Student: This site on a Bacillus branched-chain amino acid ABC transporter substrate-binding protein mixes acidic and greasy side chains along its helices. How does a nanobody cover the grease while satisfying the charges?

Target: MSLRDLDTVDFMGYDEDKKVAYLIIVDEEDWKDEEKHIDLLEEKINLYLGFIESEEVYERYPEVKGYNFVIKIYGKYRCTKWGKEFLEKVDEVLVEAGYGFQYVHKPFDEPEQTNNITD

Starting nanobody: QVQLQESGGGLVQAGGSLRLSCTTSGFTFRSYIVSWFRQAPGEEREFVGAITVRTGSTDYADSVKGRFTISRDNAKNTFYLQMNSLKTEDTAVYYCAASPLINLFGREDKFYWGQGTQVTVSS

Computed backbone of the complex, before any changes:
């Protein structure tokens, strides 16, 4: 699963107590081509928003009806200064649109711990 | 594929009103911003206003605030630009456009454009 897989949601996480569903992006790209990396992130994020807004998310995960949604990115590589500015702007736009956003730099040595979010 | 088509343009006297329509097809219920732009002869295309499809939140250029209103029909496939108190400087070709919600550097190659509709405001 990667940013280049534009047909799927990578992972789903839940926080039952907070009524939050996490739609998780696994970002395995390095930041050497920043413009391409940003373009891939934008496309994957917009894909996830479409999954929610088409209500397909409730067909596949009926338990999250009424939940708030957070787009969460686990990035394998440390982002650049421009990448950080981009992610901060993504957070702003998503929050204004009624979504949450999180970005976590997690080197790819233990992806299952970062992909299975518990309270 | 997302397609947009404007209609409702025409000739109107200053002080009058006109309502433009933007009919959309191929929307897959993705987060989009639907925007109106206009272009007068010899000028660059300028932003008029936008609606965030998910929230209904609107934003307008200062030159049209209080006079223009963007709205959406109940079927959610048509967007309107209600233009009131029209002035001769509002004369332009009006375009509707759609972009994904996350297009933060405004890359125009991610926009879908209508063909435009002429609005002419006479004194």
């Amino acid at each position: 699963m990667s940013l280049r897989d534009l047909d799927t949601v990578d992972f789903m996480g839940y926080d039952e107590d907070k009524k939050v569903a996490y739609l998780i992006i696994v970002d395995e790209e390095d930041w050497k081509d920043e413009e391409k990396h940003i373009d891939l992130l934008e496309e994957k994020i917009n894909l996830y928003l479409g999954f929610i807004e088409s209500e397909e998310v409730y067909e596949r995960y009926p338990e999250v009806k009424g939940y708030n949604f957070v787009i969460k990115i686990y990035g394998k590589y440390r982002c650049t200064k421009w990448g950080k500015e981009f992610l901060e702007k993504v957070d702003e736009v998503l929050v204004e649109a009624g979504y949450g956003f999180q970005y976590v730099h997690k080197p790819f040595d233990e992806p299952e711990q970062t992909n299975n979010i518990t309270d | 594929q997302v397609q947009l088509q404007e209609s409702g343009g025409g000739l109107v006297q200053a002080g009058g009103s006109l309502r433009l329509s933007c009919t959309t097809s191929g929307f897959t219920f993705r987060s989009y911003i639907v925007s109106w732009f206009r272009q007068a002869p010899g000028e660059e295309r300028e932003f008029v206003g936008a609606i965030t499809v998910r929230t209904g939140s609107t934003d307008y250029a200062d030159s049209v605030k209080g006079r223009f209103t963007i709205s959406r029909d109940n079927a959610k496939n048509t967007f309107y630009l209600q233009m009131n108190s029209l002035k001769t400087e509002d004369t332009a070709v009006y375009y509707c456009a759609a972009s994904p919600l996350i297009n933060l550097f405004g890359r125009e190659d991610k926009f879908y454009w209508g063909q435009g509709t002429q609005v002419t405001v006479s004194s």

Tutor: We can compare mutations step by step against the working design, the best so far. Every structure and outcome here is a computed prediction about the interface, not a measurement. Numbering is sequential along each chain, not an antibody scheme.

Student: The binder's P100, in CDR3, rests on target N46. Is P100I predicted to strengthen or weaken binding?

Tutor: Predicted to weaken it. No reliable pose emerges, so contacts cannot say why.

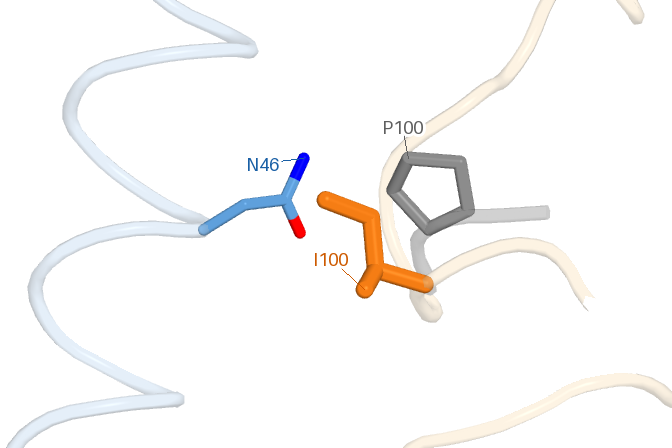
P100I beside N46, with the old side chain gray, the new one orange and target residues blue. These views use one predicted model apiece and draw its polar contacts as dashes; a bond that most other predictions lack is treated as absent in the text.

Student: In CDR3, L101 touches target L49 and V93, while L104 touches F86, K89 and V90. Do L101W and L104M together hurt binding?

Tutor: Yes, predicted binding suffers. Tryptophan adds target L94, A97 and Y99, but methionine loses V90, and some CDR1 and CDR2 contacts disappear. Either mutation could be responsible.

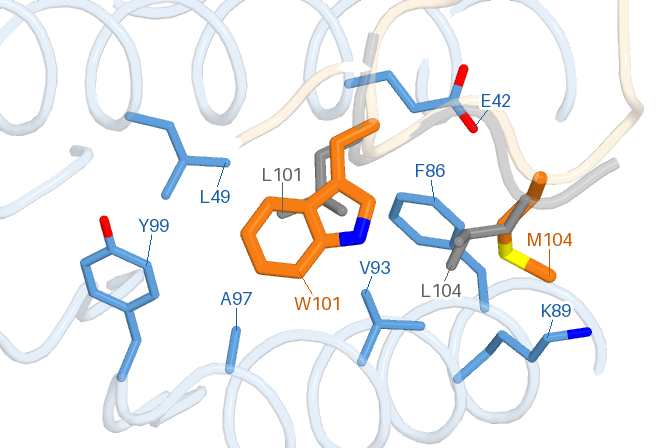
L101W and L104M with target L49, F86, K89 and V93.

Student: CDR3's F105 lies against target I38 and W82. True or false: F105Y strengthens binding.

Tutor: True, predicted binding improves, and F105Y joins the working design. The ring keeps both contacts and adds a hydrogen bond to W82, a plausible source of the gain.

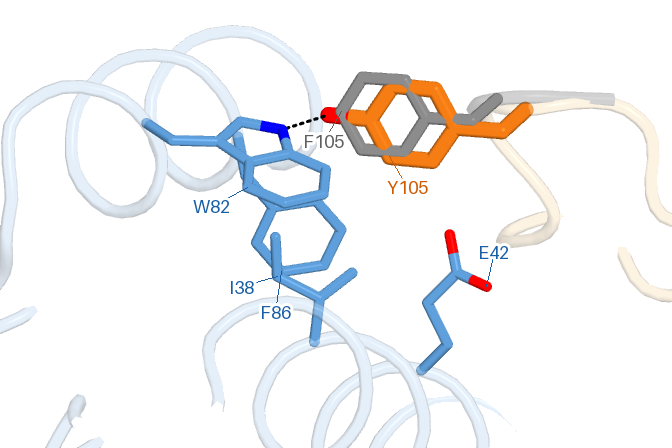
F105Y with target I38, E42, W82 and F86.

Student: CDR3's I102 contacts target E42, N46, V93 and L94, and its backbone hydrogen-bonds to N46. What is your best estimate for I102N?

Tutor: It weakens binding greatly, by this estimate. The pose is uncertain, but a polar amide probably suits that partly greasy spot poorly.

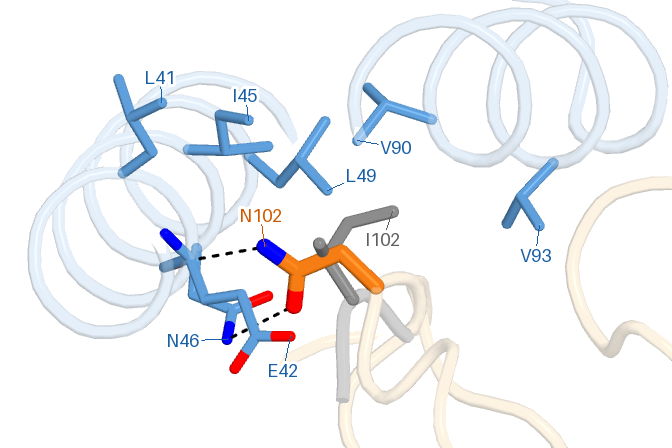
I102N among target E42, I45, N46 and V93.

Student: Binder Y105 touches target I38 and hydrogen-bonds to W82. Does Y105I tend to improve or spoil binding?

Tutor: It is predicted to spoil it. Isoleucine reaches target I38 and D39 and bonds to E42 through its backbone, but loses W82, which a ring may cover better.

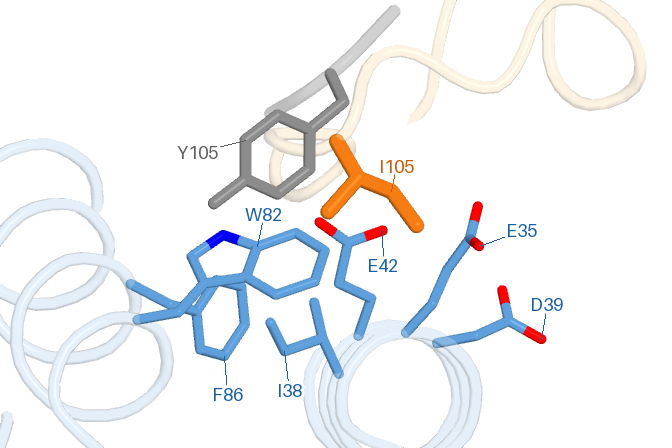
Y105I with target I38, D39, E42 and W82.

Student: Back to binder P100, against target N46. What's P100G likely to do to binding?

Tutor: Likely diminish it, the prediction says. Glycine only grazes N46, although binder L101 gains a backbone hydrogen bond there. Proline's rigidity may help shape the loop.

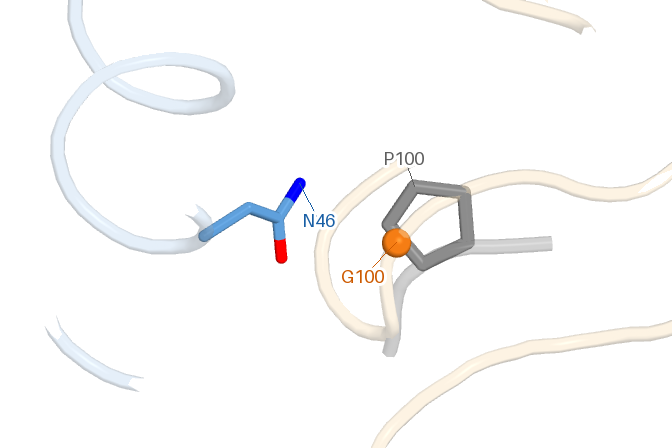
P100G beside target N46.

Student: I102S replaces the binder side chain lying on target V93 and L94. Is it predicted to strengthen or weaken binding?

Tutor: To weaken it sharply, with no dependable pose. Like asparagine, serine presumably offers too little hydrocarbon.

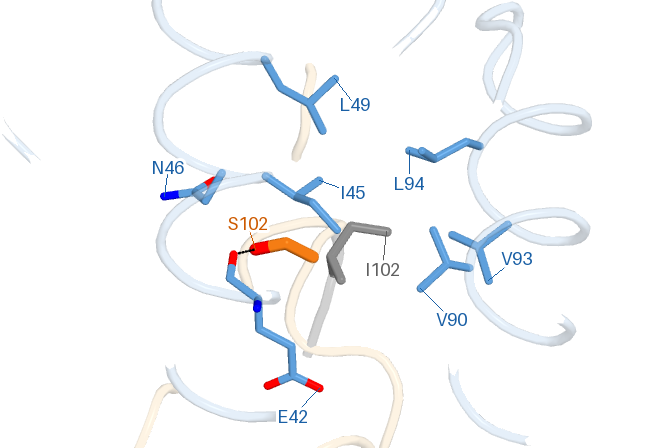
I102S among target E42, N46, V93 and L94.

Student: I102V trims that same side chain, and K110E reverses a CDR3 charge paired with target D39 and E42. Do they hurt binding?

Tutor: Yes, predicted binding suffers badly. Valine loses target V93 and L94, and glutamate finds no stable partner. Lost packing and charge repulsion may both contribute.

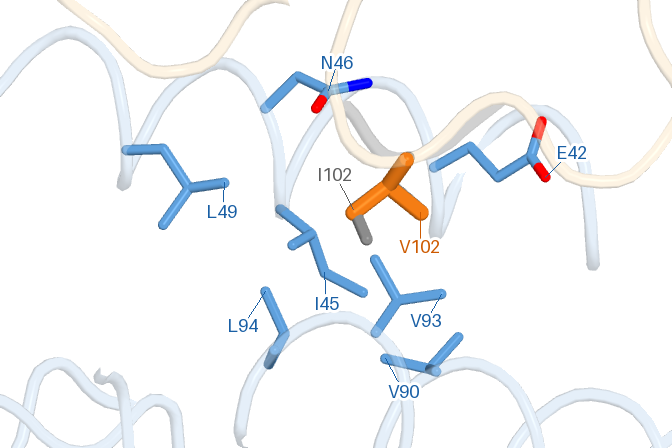
I102V among target E42, N46, V93 and L94.

Student: Binder L104 sits on target F86, K89 and V90, and Y105 on I38 and W82. True or false: L104F with Y105P strengthens binding.

Tutor: False; predicted binding gets far weaker. Without a trustworthy pose, crowding by phenylalanine or a backbone distorted by proline remain guesses.

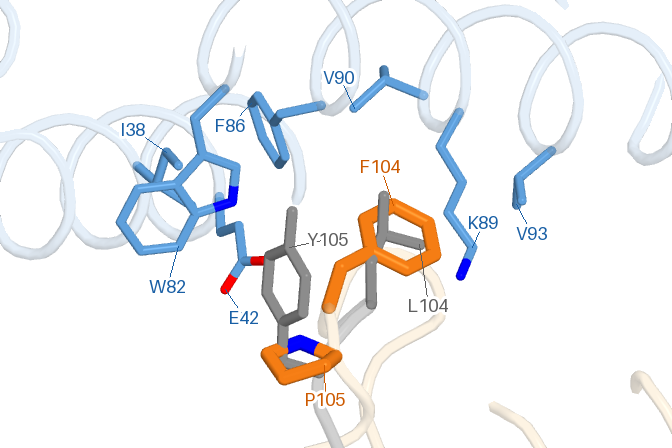
L104F and Y105P with target I38, W82, F86 and V90.

Student: Y105T removes the binder's ring from target W82, and R107I removes a CDR3 salt bridge to target D39. Your best estimate?

Tutor: Much weaker binding, by this estimate. Threonine hydrogen-bonds to target E42 instead, and isoleucine makes no lasting contact. The new bonds apparently cannot replace the ring and charge together.

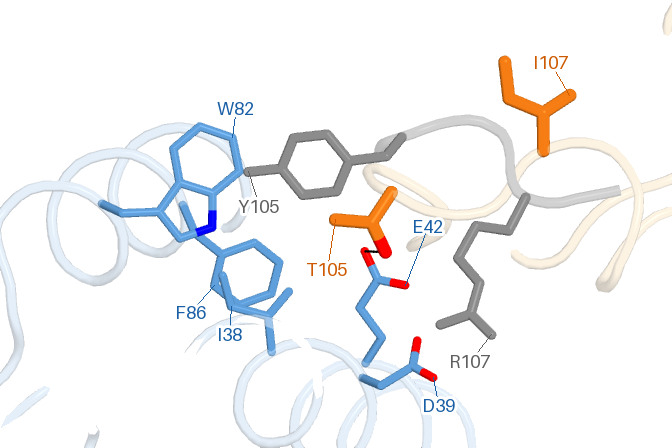
Y105T and R107I with target I38, D39, E42 and W82.

Student: At those same partners of target W82 and D39, do Y105M and R107Y tend to improve or spoil binding?

Tutor: They are expected to spoil it. Methionine retains target I38 and W82, while tyrosine hydrogen-bonds to E35. Losing the salt bridge, the bond to W82 or both may explain it.

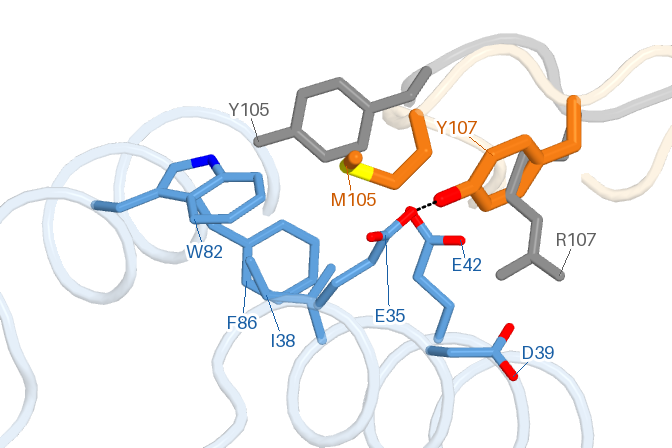
Y105M and R107Y with target E35, I38, D39 and W82.

Student: Suppose Y105M comes instead with L104W, replacing the leucine on target F86, K89 and V90. What's that likely to do?

Tutor: Likely diminish binding, as modelled. Tryptophan adds target I38 and W82 but leaves V90, and methionine lacks tyrosine's bond to W82. Touching more residues need not mean fitting better.

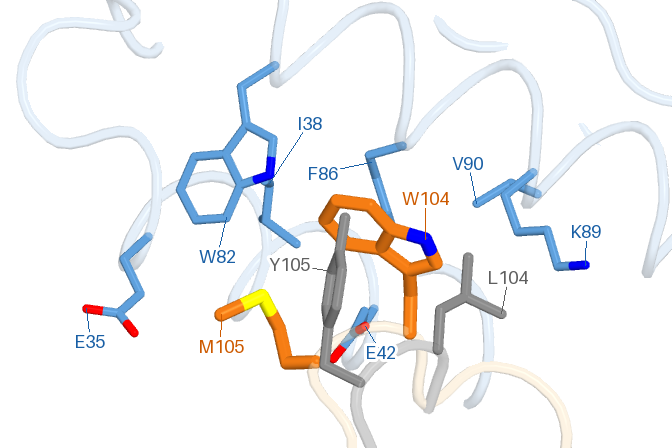
L104W and Y105M with target I38, W82, F86 and V90.

Student: CDR2's R54 leans on target A97 and hydrogen-bonds to its backbone. Is R54I predicted to strengthen or weaken binding?

Tutor: Predicted to strengthen it, so R54I enters the working design. Isoleucine nestles against target A97 and Y99. Binder R30 gains a salt bridge to target E53, while binder S31 loses its hydrogen bonds there. The nonpolar fit or the new charge pair could account for the gain.

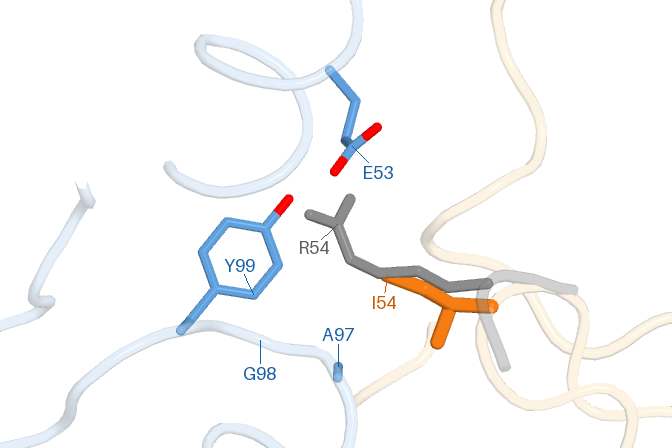
R54I with target E53, A97 and Y99.

Student: Binder K110 forms salt bridges with target D39 and E42. Does K110G alone hurt binding?

Tutor: Yes, predicted binding suffers severely. Glycine holds neither acid, and the bridge from binder R30 to target E53 also goes. A positive charge seems important beside this acidic patch.

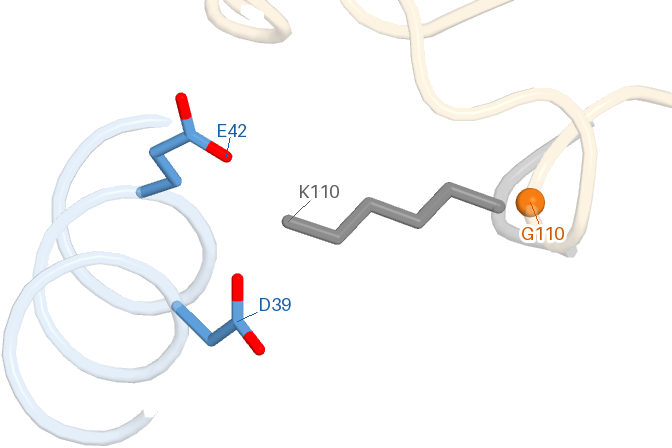
K110G with target D39 and E42.

Student: Binder L104 touches target F86, K89 and V90. Y105 now touches I38, W82 and F86, still hydrogen-bonding to W82. True or false: L104I with Y105F strengthens binding.

Tutor: True, predicted binding improves, and both join the working design. The packing partners stay the same and the bond to W82 disappears, so contacts don't explain the gain. Since tyrosine beats phenylalanine earlier, isoleucine's shape may be responsible, but no step isolates it.

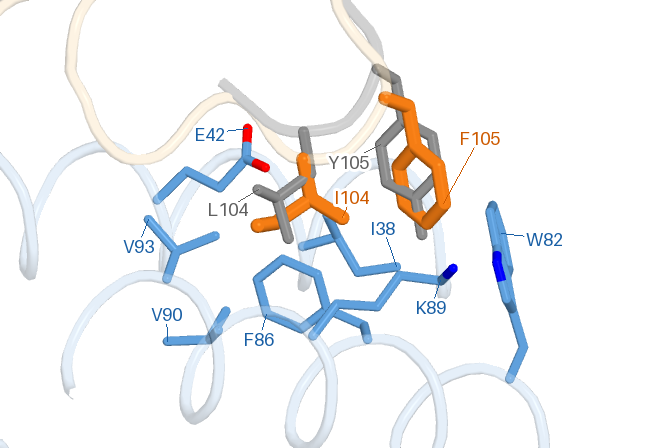
L104I and Y105F with target I38, W82, F86, K89 and V90.

Student: CDR3's N103 just brushes target E42, while I104 lies on F86, K89 and V90. Your best estimate for N103H with I104K?

Tutor: Far weaker binding, by this estimate, and the pose is unresolved. Lysine would bring charge to a greasy patch beside target K89, though histidine may share the blame.

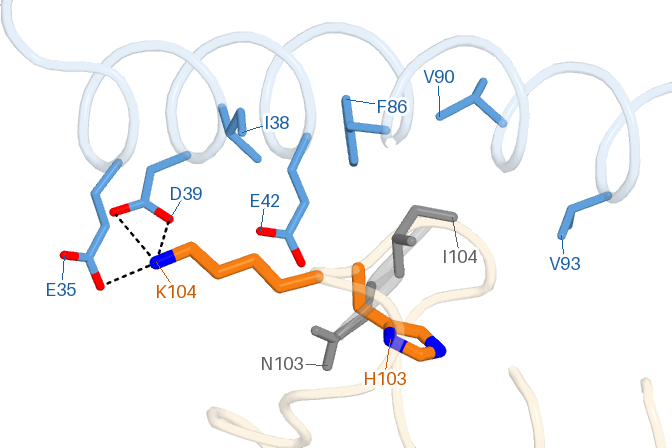
N103H and I104K with target E42, F86, V90 and V93.

Student: Which design comes out best overall?

Tutor: The one carrying R54I and L104I, with position 105 back at phenylalanine. It is predicted to bind far better than the start, with a confidently modelled interface.

Final nanobody: QVQLQESGGGLVQAGGSLRLSCTTSGFTFRSYIVSWFRQAPGEEREFVGAITVITGSTDYADSVKGRFTISRDNAKNTFYLQMNSLKTEDTAVYYCAASPLINIFGREDKFYWGQGTQVTVSS

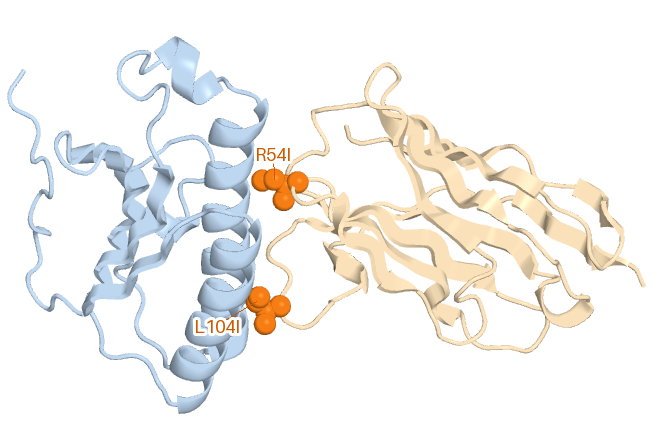
The final complex, target pale blue and binder pale orange, with the R54I and L104I side chains as orange spheres.

Student: So what does this target want from a binder?

Tutor: The predictions favor a hydrophobic CDR3 stretch laid against the helices: L101 on target L49 and V93, I102 on I45, V93 and L94, I104 on F86, K89 and V90, and phenylalanine or tyrosine at 105 on I38 and W82. Proline is preferred at binder position 100, and the loop's backbone hydrogen-bonds to target E42 and N46.

Around that core, they favor positive side chains facing the acids: binder K110 with target D39 and E42 has the clearest support, alongside R107 with D39 and R30 with E53. At binder position 54, nonpolar isoleucine suits target A97 and Y99.

They argue against polar residues at 102, losing the ring at 105 and removing the charge at 110. Bulky or charged residues at 104 also look unfavorable, though that evidence comes only from paired mutations.